Interviewer: The target is a 4'-phosphopantetheinyl transferase family protein from Flavobacteriaceae, possibly a single domain of it.

Its sequence is: MPLYKTIKPNSYTSIFVWKIEESFDELLENTPLTERSENRLLSMKSELHQRGFLSVRHLLKAAGYNDFDLYYTDNGKPHLKDGNHISITHSFTFSALIISDIEVGIDIEKNREKIKIIQHKFVNFERGFIHEDDD

The starting minibinder is: EKYKELLEEILKQLEEMGIENAEEIVEEYKEEQINIFKTLEKLYEILKEEDDFNERSIRIKIPPDIYIAISINNDGEIYVRVFMKI

Co-folded model of the target and the binder:
Amino acid sequence: MPLYKTIKPNSYTSIFVWKIEESFDELLENTPLTERSENRLLSMKSELHQRGFLSVRHLLKAAGYNDFDLYYTDNGKPHLKDGNHISITHSFTFSALIISDIEVGIDIEKNREKIKIIQHKFVNFERGFIHEDDD
Amino acid sequence: EKYKELLEEILKQLEEMGIENAEEIVEEYKEEQINIFKTLEKLYEILKEEDDFNERSIRIKIPPDIYIAISINNDGEIYVRVFMKI
């Protein structure tokens, strides 16, 4: 897959990044999904959201997992069945996930028109607690 | 030495939160923190061609309840936030 990058901050942590350039049909091809994920995908209002959702499954594959290795708690936070920690984030044009044997998180935020001073003060308050759904 | 000011800021924030072993925490997790600084610089380079991003962050948990969030903005500036979950 030509559009992803891997970064290993240490021996037990990996980060995968996908630049989303593929069509919905290209991303769906050969992408096994649980029934829950299929239903979620069909309920999404925009193709851009659907492409982001599917690109995360390509990142899971690159990491040695698939959609069947995920489960979600009531707050929508994703978990890996093998007990490794995962965090998933996406923007309009990129998806990323981080996997580690320690508790980790990753966020990539789109540029929004905000007061930069206020944003600096509120980064951890708002963004550290923004949940990644199935996308 | 490149990241000395960032590590000192983490120490300052731990001390402002009343963490008594702040110096031990910074020293014990020094390599992890530096590796995250370097990782965010790599992530910045990967994403910089897209200027619709504002910031990228990685957070780690220091048991039992301390979190260090490290961020890089579109200008390539790294900044840090330390917090506790109650």

The structures and the effects of each sequence change are computed predictions, not measurements.

Round one is p.Asn54Ser, in the binder's first strand. What does it do?

Designer: Asn54 makes a backbone hydrogen bond with target Glu109 and rests against target Asn111. The replacement is predicted to diminish binding. No reliable complex emerges, so the cause is unclear.

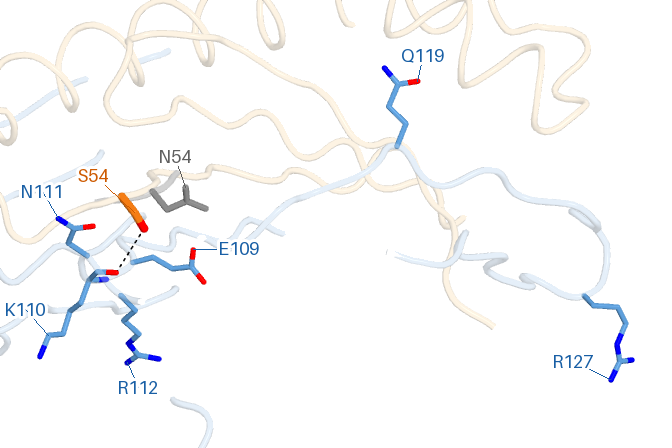
p.Asn54Ser near target Glu109 and Asn111, with the old side chain gray, the new one orange and target residues blue. In every panel, a dashed line is a polar contact in that particular model; the text follows the consensus of the predictions, so the two can differ.

Interviewer: What about p.Ile46Ala, in the second helix?

Designer: Ile46 lies against target Lys5 and Ile7. With alanine, predicted affinity is lower. The placement becomes uncertain, perhaps because a methyl group cannot cover the same nonpolar surface.

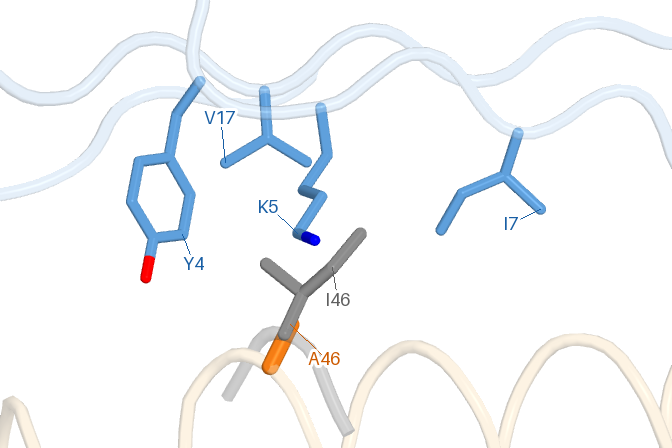
p.Ile46Ala near target Lys5 and Ile7.

Interviewer: And p.Asn54Gln with p.Glu55Leu?

Designer: Both original residues hydrogen-bond to target Glu109 through the backbone, and Asn54 also meets target Asn111. The pair ranks worse. With no dependable structure, neither replacement can be singled out.

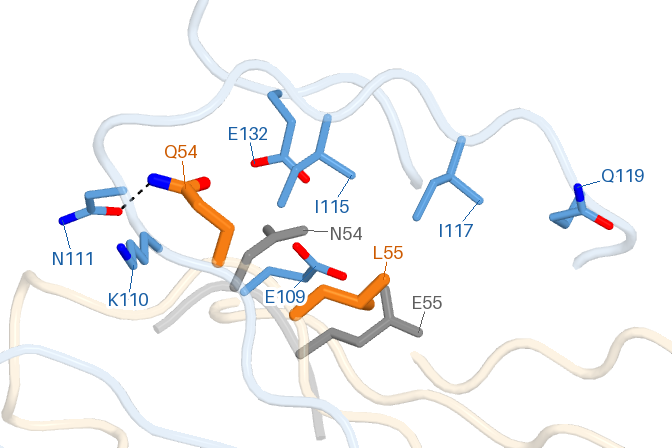
p.Asn54Gln and p.Glu55Leu near target Glu109 and Asn111.

Interviewer: Next come p.Glu50His and p.Phe83His.

Designer: Glu50, in the loop after the second helix, touches target Phe94, while Phe83 in the third strand has no consistent partner. This variant is predicted to bind more weakly. Its docking is unresolved, and either the loop or the binder's own fold could be disturbed.

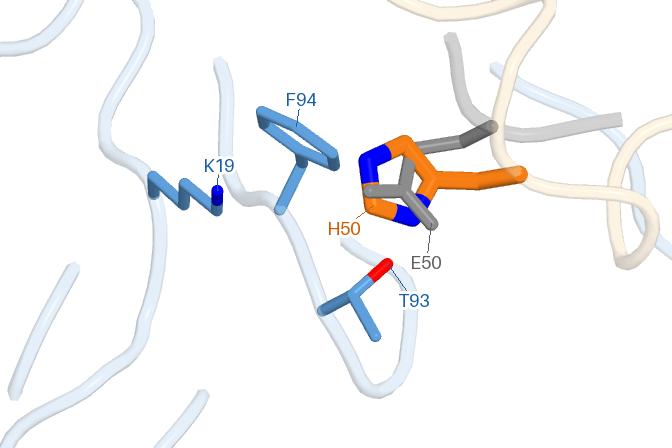
p.Glu50His near target Lys19, Thr93 and Phe94.

Interviewer: How do p.Asp52Glu and p.Lys85Met fare?

Designer: Both are in loops. Asp52 shares a backbone hydrogen bond with target Asn111, and Lys85 has no lasting target contact. Predicted affinity is far lower, and there is no trustworthy complex to explain it. The starting design remains the incumbent.

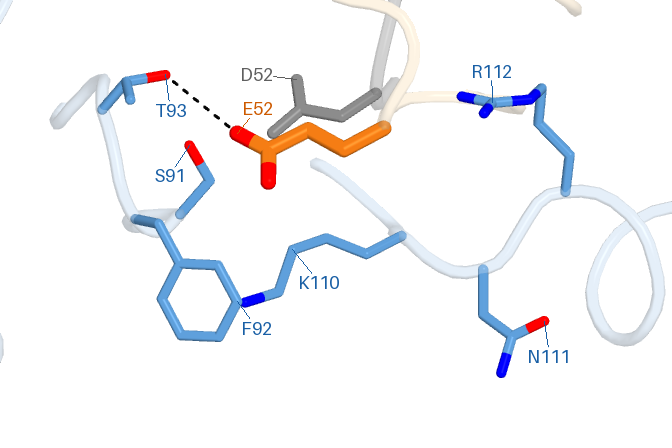
p.Asp52Glu near target Phe92, Lys110 and Asn111.

Interviewer: Round six combines p.Leu47Met and p.Asn54Gly.

Designer: Leu47, in the second helix, sits against target Phe94 and Ile108, and Asn54 contacts target Glu109 and Asn111. Together the replacements are predicted to boost binding, and both carry forward. Met47 keeps leucine's partners, while Gly54 only grazes asparagine's. Binder Ile46 gains target Tyr4 and Phe94, and binder Ile58 gains target Ile106. Flexible methionine or glycine's backbone freedom may let these nonpolar surfaces settle together.

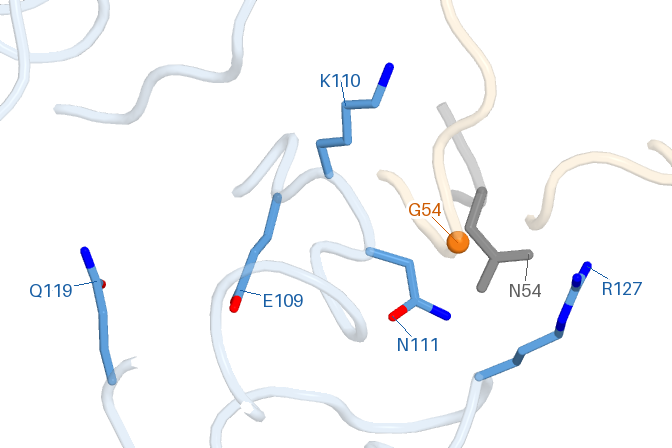
p.Asn54Gly near target Glu109 and Asn111.

Interviewer: Then p.Glu55Met on its own?

Designer: In this incumbent, Glu55 only brushes target Asp107, Ile108 and Glu109. The variant is predicted to bind more tightly and becomes the incumbent. The binder shifts, Met55 forms a backbone hydrogen bond with target Glu109, and binder Ile46 leaves target Tyr4. Removing a negative charge beside two acidic residues plausibly helps the strands pair. Leucine also removed it, but in a different background and alongside Gln54.

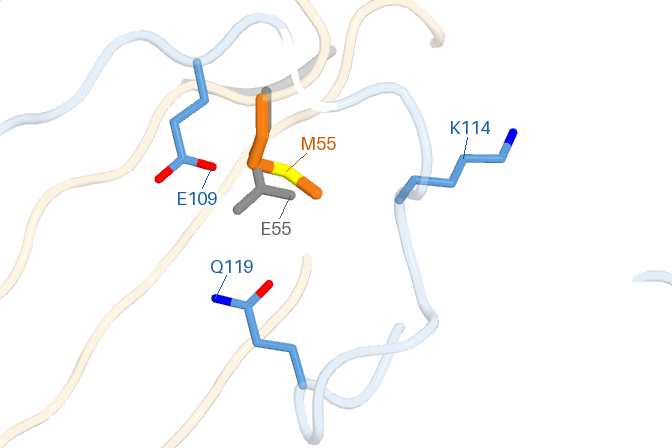
p.Glu55Met near target Glu109, Lys114 and Gln119, with the old binder laid onto the new pose.

Interviewer: What happens with p.Asn35Gln and p.Ser57Thr?

Designer: Asn35, in the second helix, leans on target Pro9 and hydrogen-bonds to its backbone. Ser57, in the first strand, pairs with the backbone of target Asp107. The variant ranks about the same and is not kept. In a shifted pose, Thr57 preserves its bond and Gln35 retains only the packing, so the hydrogen bond to Pro9 seems dispensable.

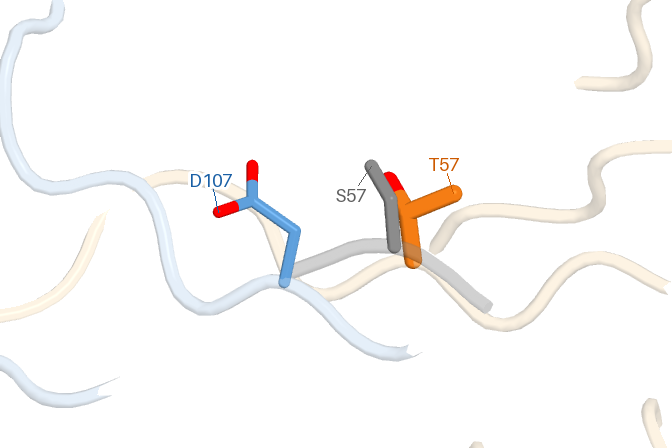
p.Ser57Thr beside target Asp107.

Interviewer: And p.Ile46Ala in the present background?

Designer: Ile46 now spans target Lys5 and Phe94. Alanine is predicted to diminish binding sharply. Again no clear binding mode appears, and two losses from this single replacement suggest that nonpolar bulk matters here.

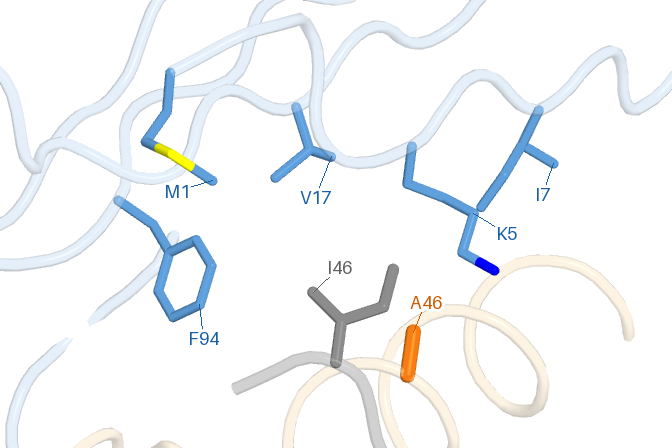
p.Ile46Ala near target Lys5, Ile7 and Phe94.

Interviewer: Round ten pairs p.Ile46Val with p.Glu50Trp.

Designer: Ile46 has those same partners, while Glu50 forms a salt bridge with target Lys19 and touches target Thr93 and Phe94. This ranks far worse. The binder moves, Val46 keeps only target Lys5, and Trp50 spreads over target Lys5, Val17, Trp18, Lys19 and Phe94. The large ring may displace the helix, or valine may be too short. Either way, touching more residues does not compensate.

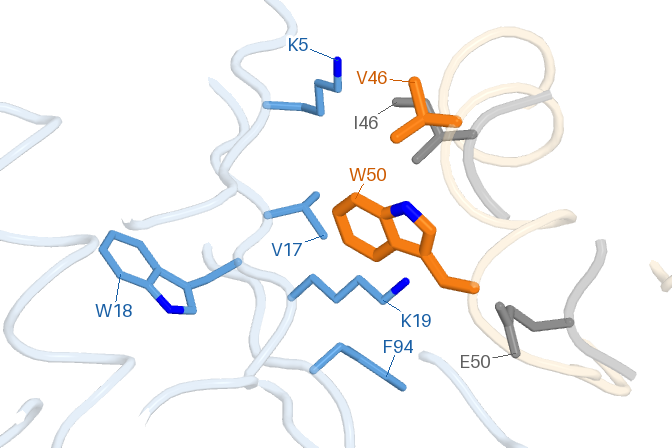
p.Glu50Trp and p.Ile46Val near target Lys5, Lys19 and Phe94, with the old binder laid onto the new pose.

Interviewer: What about p.Lys2Met, in the first helix?

Designer: Lys2 hardly reaches target Phe122. Predicted affinity is essentially unchanged, and the incumbent stays. Met2 finds no regular partner, as expected of a peripheral position.

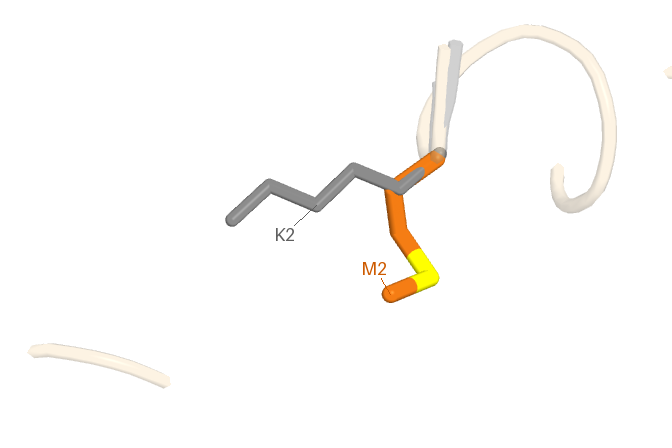
p.Lys2Met, with the old binder laid onto the new pose and no target residue close enough to draw.

Interviewer: Now p.Ser57Lys with p.Tyr79Glu.

Designer: Ser57 has its backbone bond to target Asp107, and Tyr79, in the third strand, lies against target Gln119, His120 and Lys121. The pair is predicted to bind much more weakly. The pose changes, with Lys57 keeping the bond and Glu79 losing steady contact. Losing the aromatic ring could be responsible, though lysine's length and charge could also contribute.

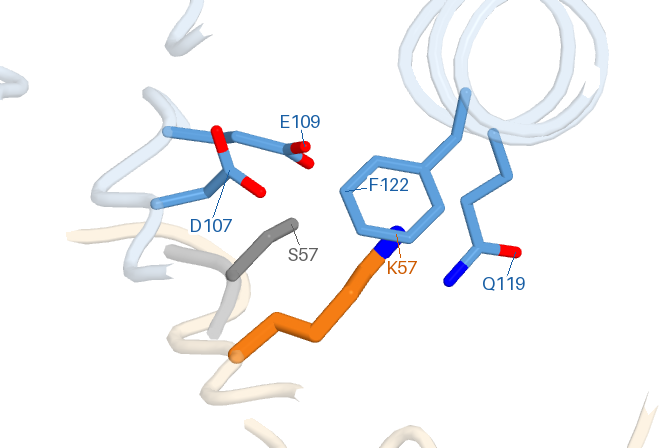
p.Ser57Lys near target Asp107, Glu109 and Phe122.

Interviewer: And p.Lys61His, further along the first strand?

Designer: Lys61 engages target Glu103 through a backbone hydrogen bond, packing and a salt bridge. With histidine, predicted affinity is lower, so it is dropped. His61 keeps the first two but offers an ordinary hydrogen bond in place of the salt bridge, and binder Asp52 picks up target Thr93. Histidine is mostly neutral, so the lost charge pairing is the likely cost.

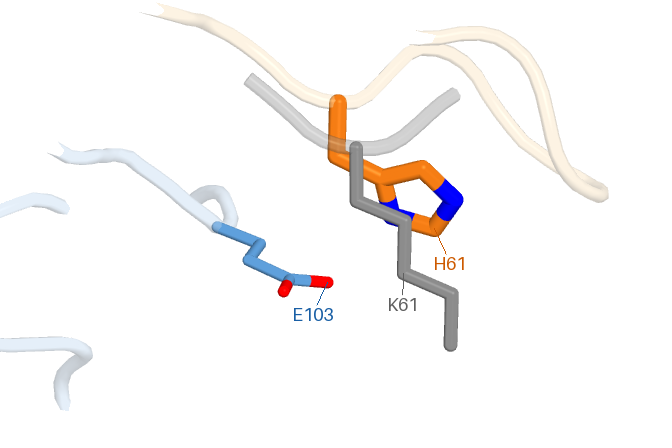
p.Lys61His beside target Glu103.

Interviewer: How about p.Lys2Arg and p.Asp75Glu?

Designer: Lys2 skims target Phe122, and Asp75, in a loop, has no stable target contact. Predicted binding hardly moves, and neither is retained. Glu75 stays unengaged, while Arg2 forms a salt bridge with target Asp133. That bridge is near the end of the target chain, where mobility may limit its value.

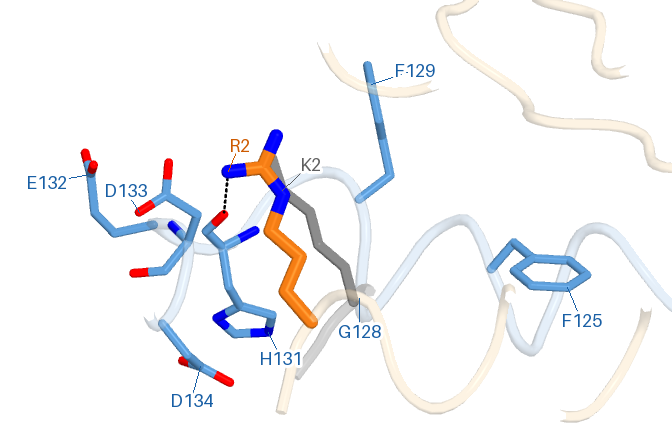
p.Lys2Arg near target Phe125, Glu132 and Asp133.

Interviewer: Round fifteen brings p.Ile78Tyr and p.Val80His, both in the third strand.

Designer: Both original residues touch target Phe122, and Val80 also bonds to the backbone of target His120. The variant ranks level with the incumbent, which stays. The binder repositions and neither new residue holds a target contact, suggesting that these interactions are optional.

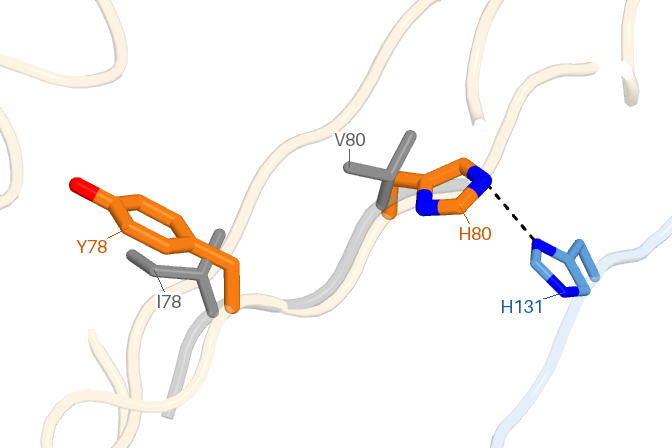
p.Val80His and p.Ile78Tyr with target His131, the old binder laid onto the new pose.

Interviewer: What does p.Lys2Trp do?

Designer: It replaces the lysine that lightly touches target Phe122, and it is predicted to diminish binding. Trp2 merely grazes target Phe125. The contacts do not explain the loss, since methionine and arginine were both tolerated.

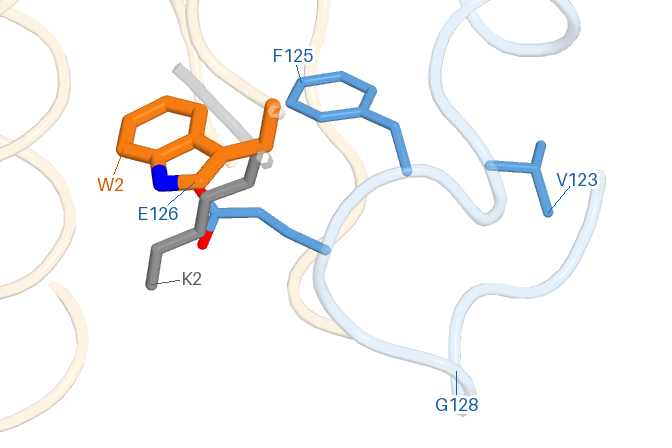
p.Lys2Trp near target Val123 and Phe125.

Interviewer: Next are p.Glu50Asp and p.Arg56Val.

Designer: Glu50 bridges to target Lys19 and rests on target Thr93 and Phe94. Arg56, in the first strand, has only glancing contact with target Asp107 and Ile108. Predicted affinity is far higher, making this the incumbent. Asp50 trades the salt bridge for a hydrogen bond to Thr93 and keeps its packing, Val56 still scarcely meets the target, and binder Asp52 regains its backbone bond with target Asn111. The shorter acid may seat the loop better, and valine favors strand geometry, but their contributions cannot be separated.

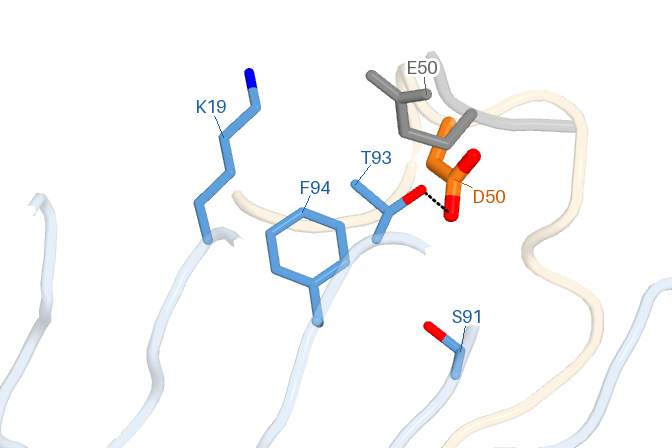
p.Glu50Asp near target Lys19, Thr93 and Phe94.

Interviewer: And p.Asp52Glu by itself?

Designer: Asp52 has that backbone bond to target Asn111. Glutamate leaves predicted affinity about where it was and is not adopted. The bond survives a shift in pose, and binder Arg59 and Lys85 gain salt bridges to target Glu103. A backbone contact can plausibly tolerate either acid, so the drop in round five may reflect Met85 or the older background.

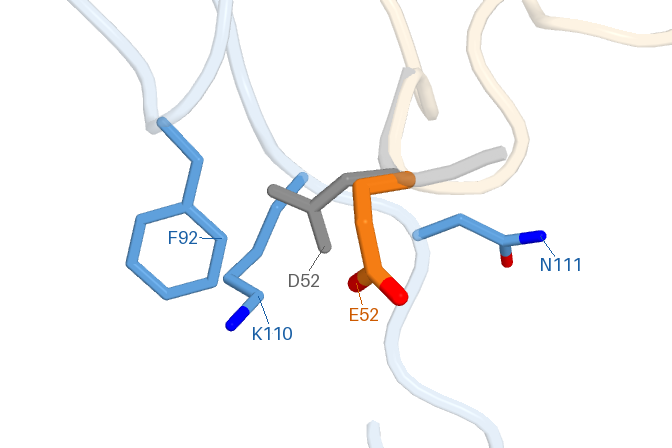
p.Asp52Glu near target Phe92, Lys110 and Asn111.

Interviewer: What about p.Ser57Thr alone?

Designer: Ser57 pairs with the backbone of target Asp107. Threonine ranks about the same, so the incumbent holds. The bond persists as the binder shifts, with binder Met55 gaining packing against target Glu109 and binder Ile58 losing target Ile106. Either small hydroxyl side chain appears to fit.

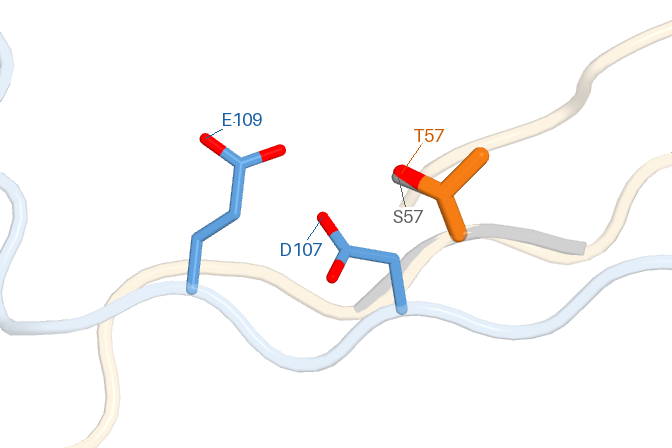
p.Ser57Thr near target Asp107 and Glu109.

Interviewer: Which design is best overall?

Designer: The one from round seventeen, carrying p.Leu47Met, p.Glu50Asp, p.Asn54Gly, p.Glu55Met and p.Arg56Val. It ranks far better than the start, and its interface is predicted with confidence.

Its sequence is: EKYKELLEEILKQLEEMGIENAEEIVEEYKEEQINIFKTLEKLYEIMKEDDDFGMVSIRIKIPPDIYIAISINNDGEIYVRVFMKI

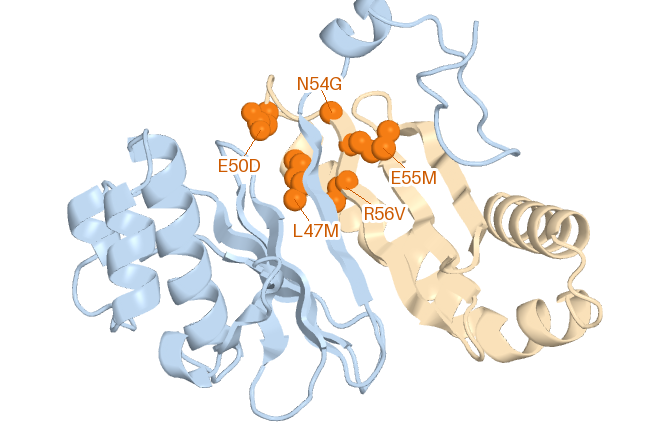
The final complex, with the target pale blue, the binder pale orange and side chains that differ from the start as orange spheres.

Interviewer: So what does this target want from a binder?

Designer: The predictions favor a strand paired along target Glu103 to Glu109, with backbone bonds from binder positions 54, 55, 57, 59 and 61, and a further bond from loop position 52 to target Asn111. They prefer methionine over glutamate at 55, accept serine or threonine at 57, and favor positively charged lysine at 61, facing target Glu103.

They also favor a helix presenting nonpolar side chains, with binder Leu43 on target Ile7, Ile46 on target Lys5 and Phe94, and Met47 on target Phe94 and Ile108. The following loop appears to suit a short acid at 50, beside target Thr93. Met47 with Gly54, and Asp50 with Val56, are supported only as pairs.

The clearest things to avoid are alanine at 46 and histidine at 61, along with serine at 54 and tryptophan at 2. Large rings at 50 and glutamate at 79 are suspect, though each came with another replacement. Extra contacts at the margins, even salt bridges, bring no predicted gain by themselves.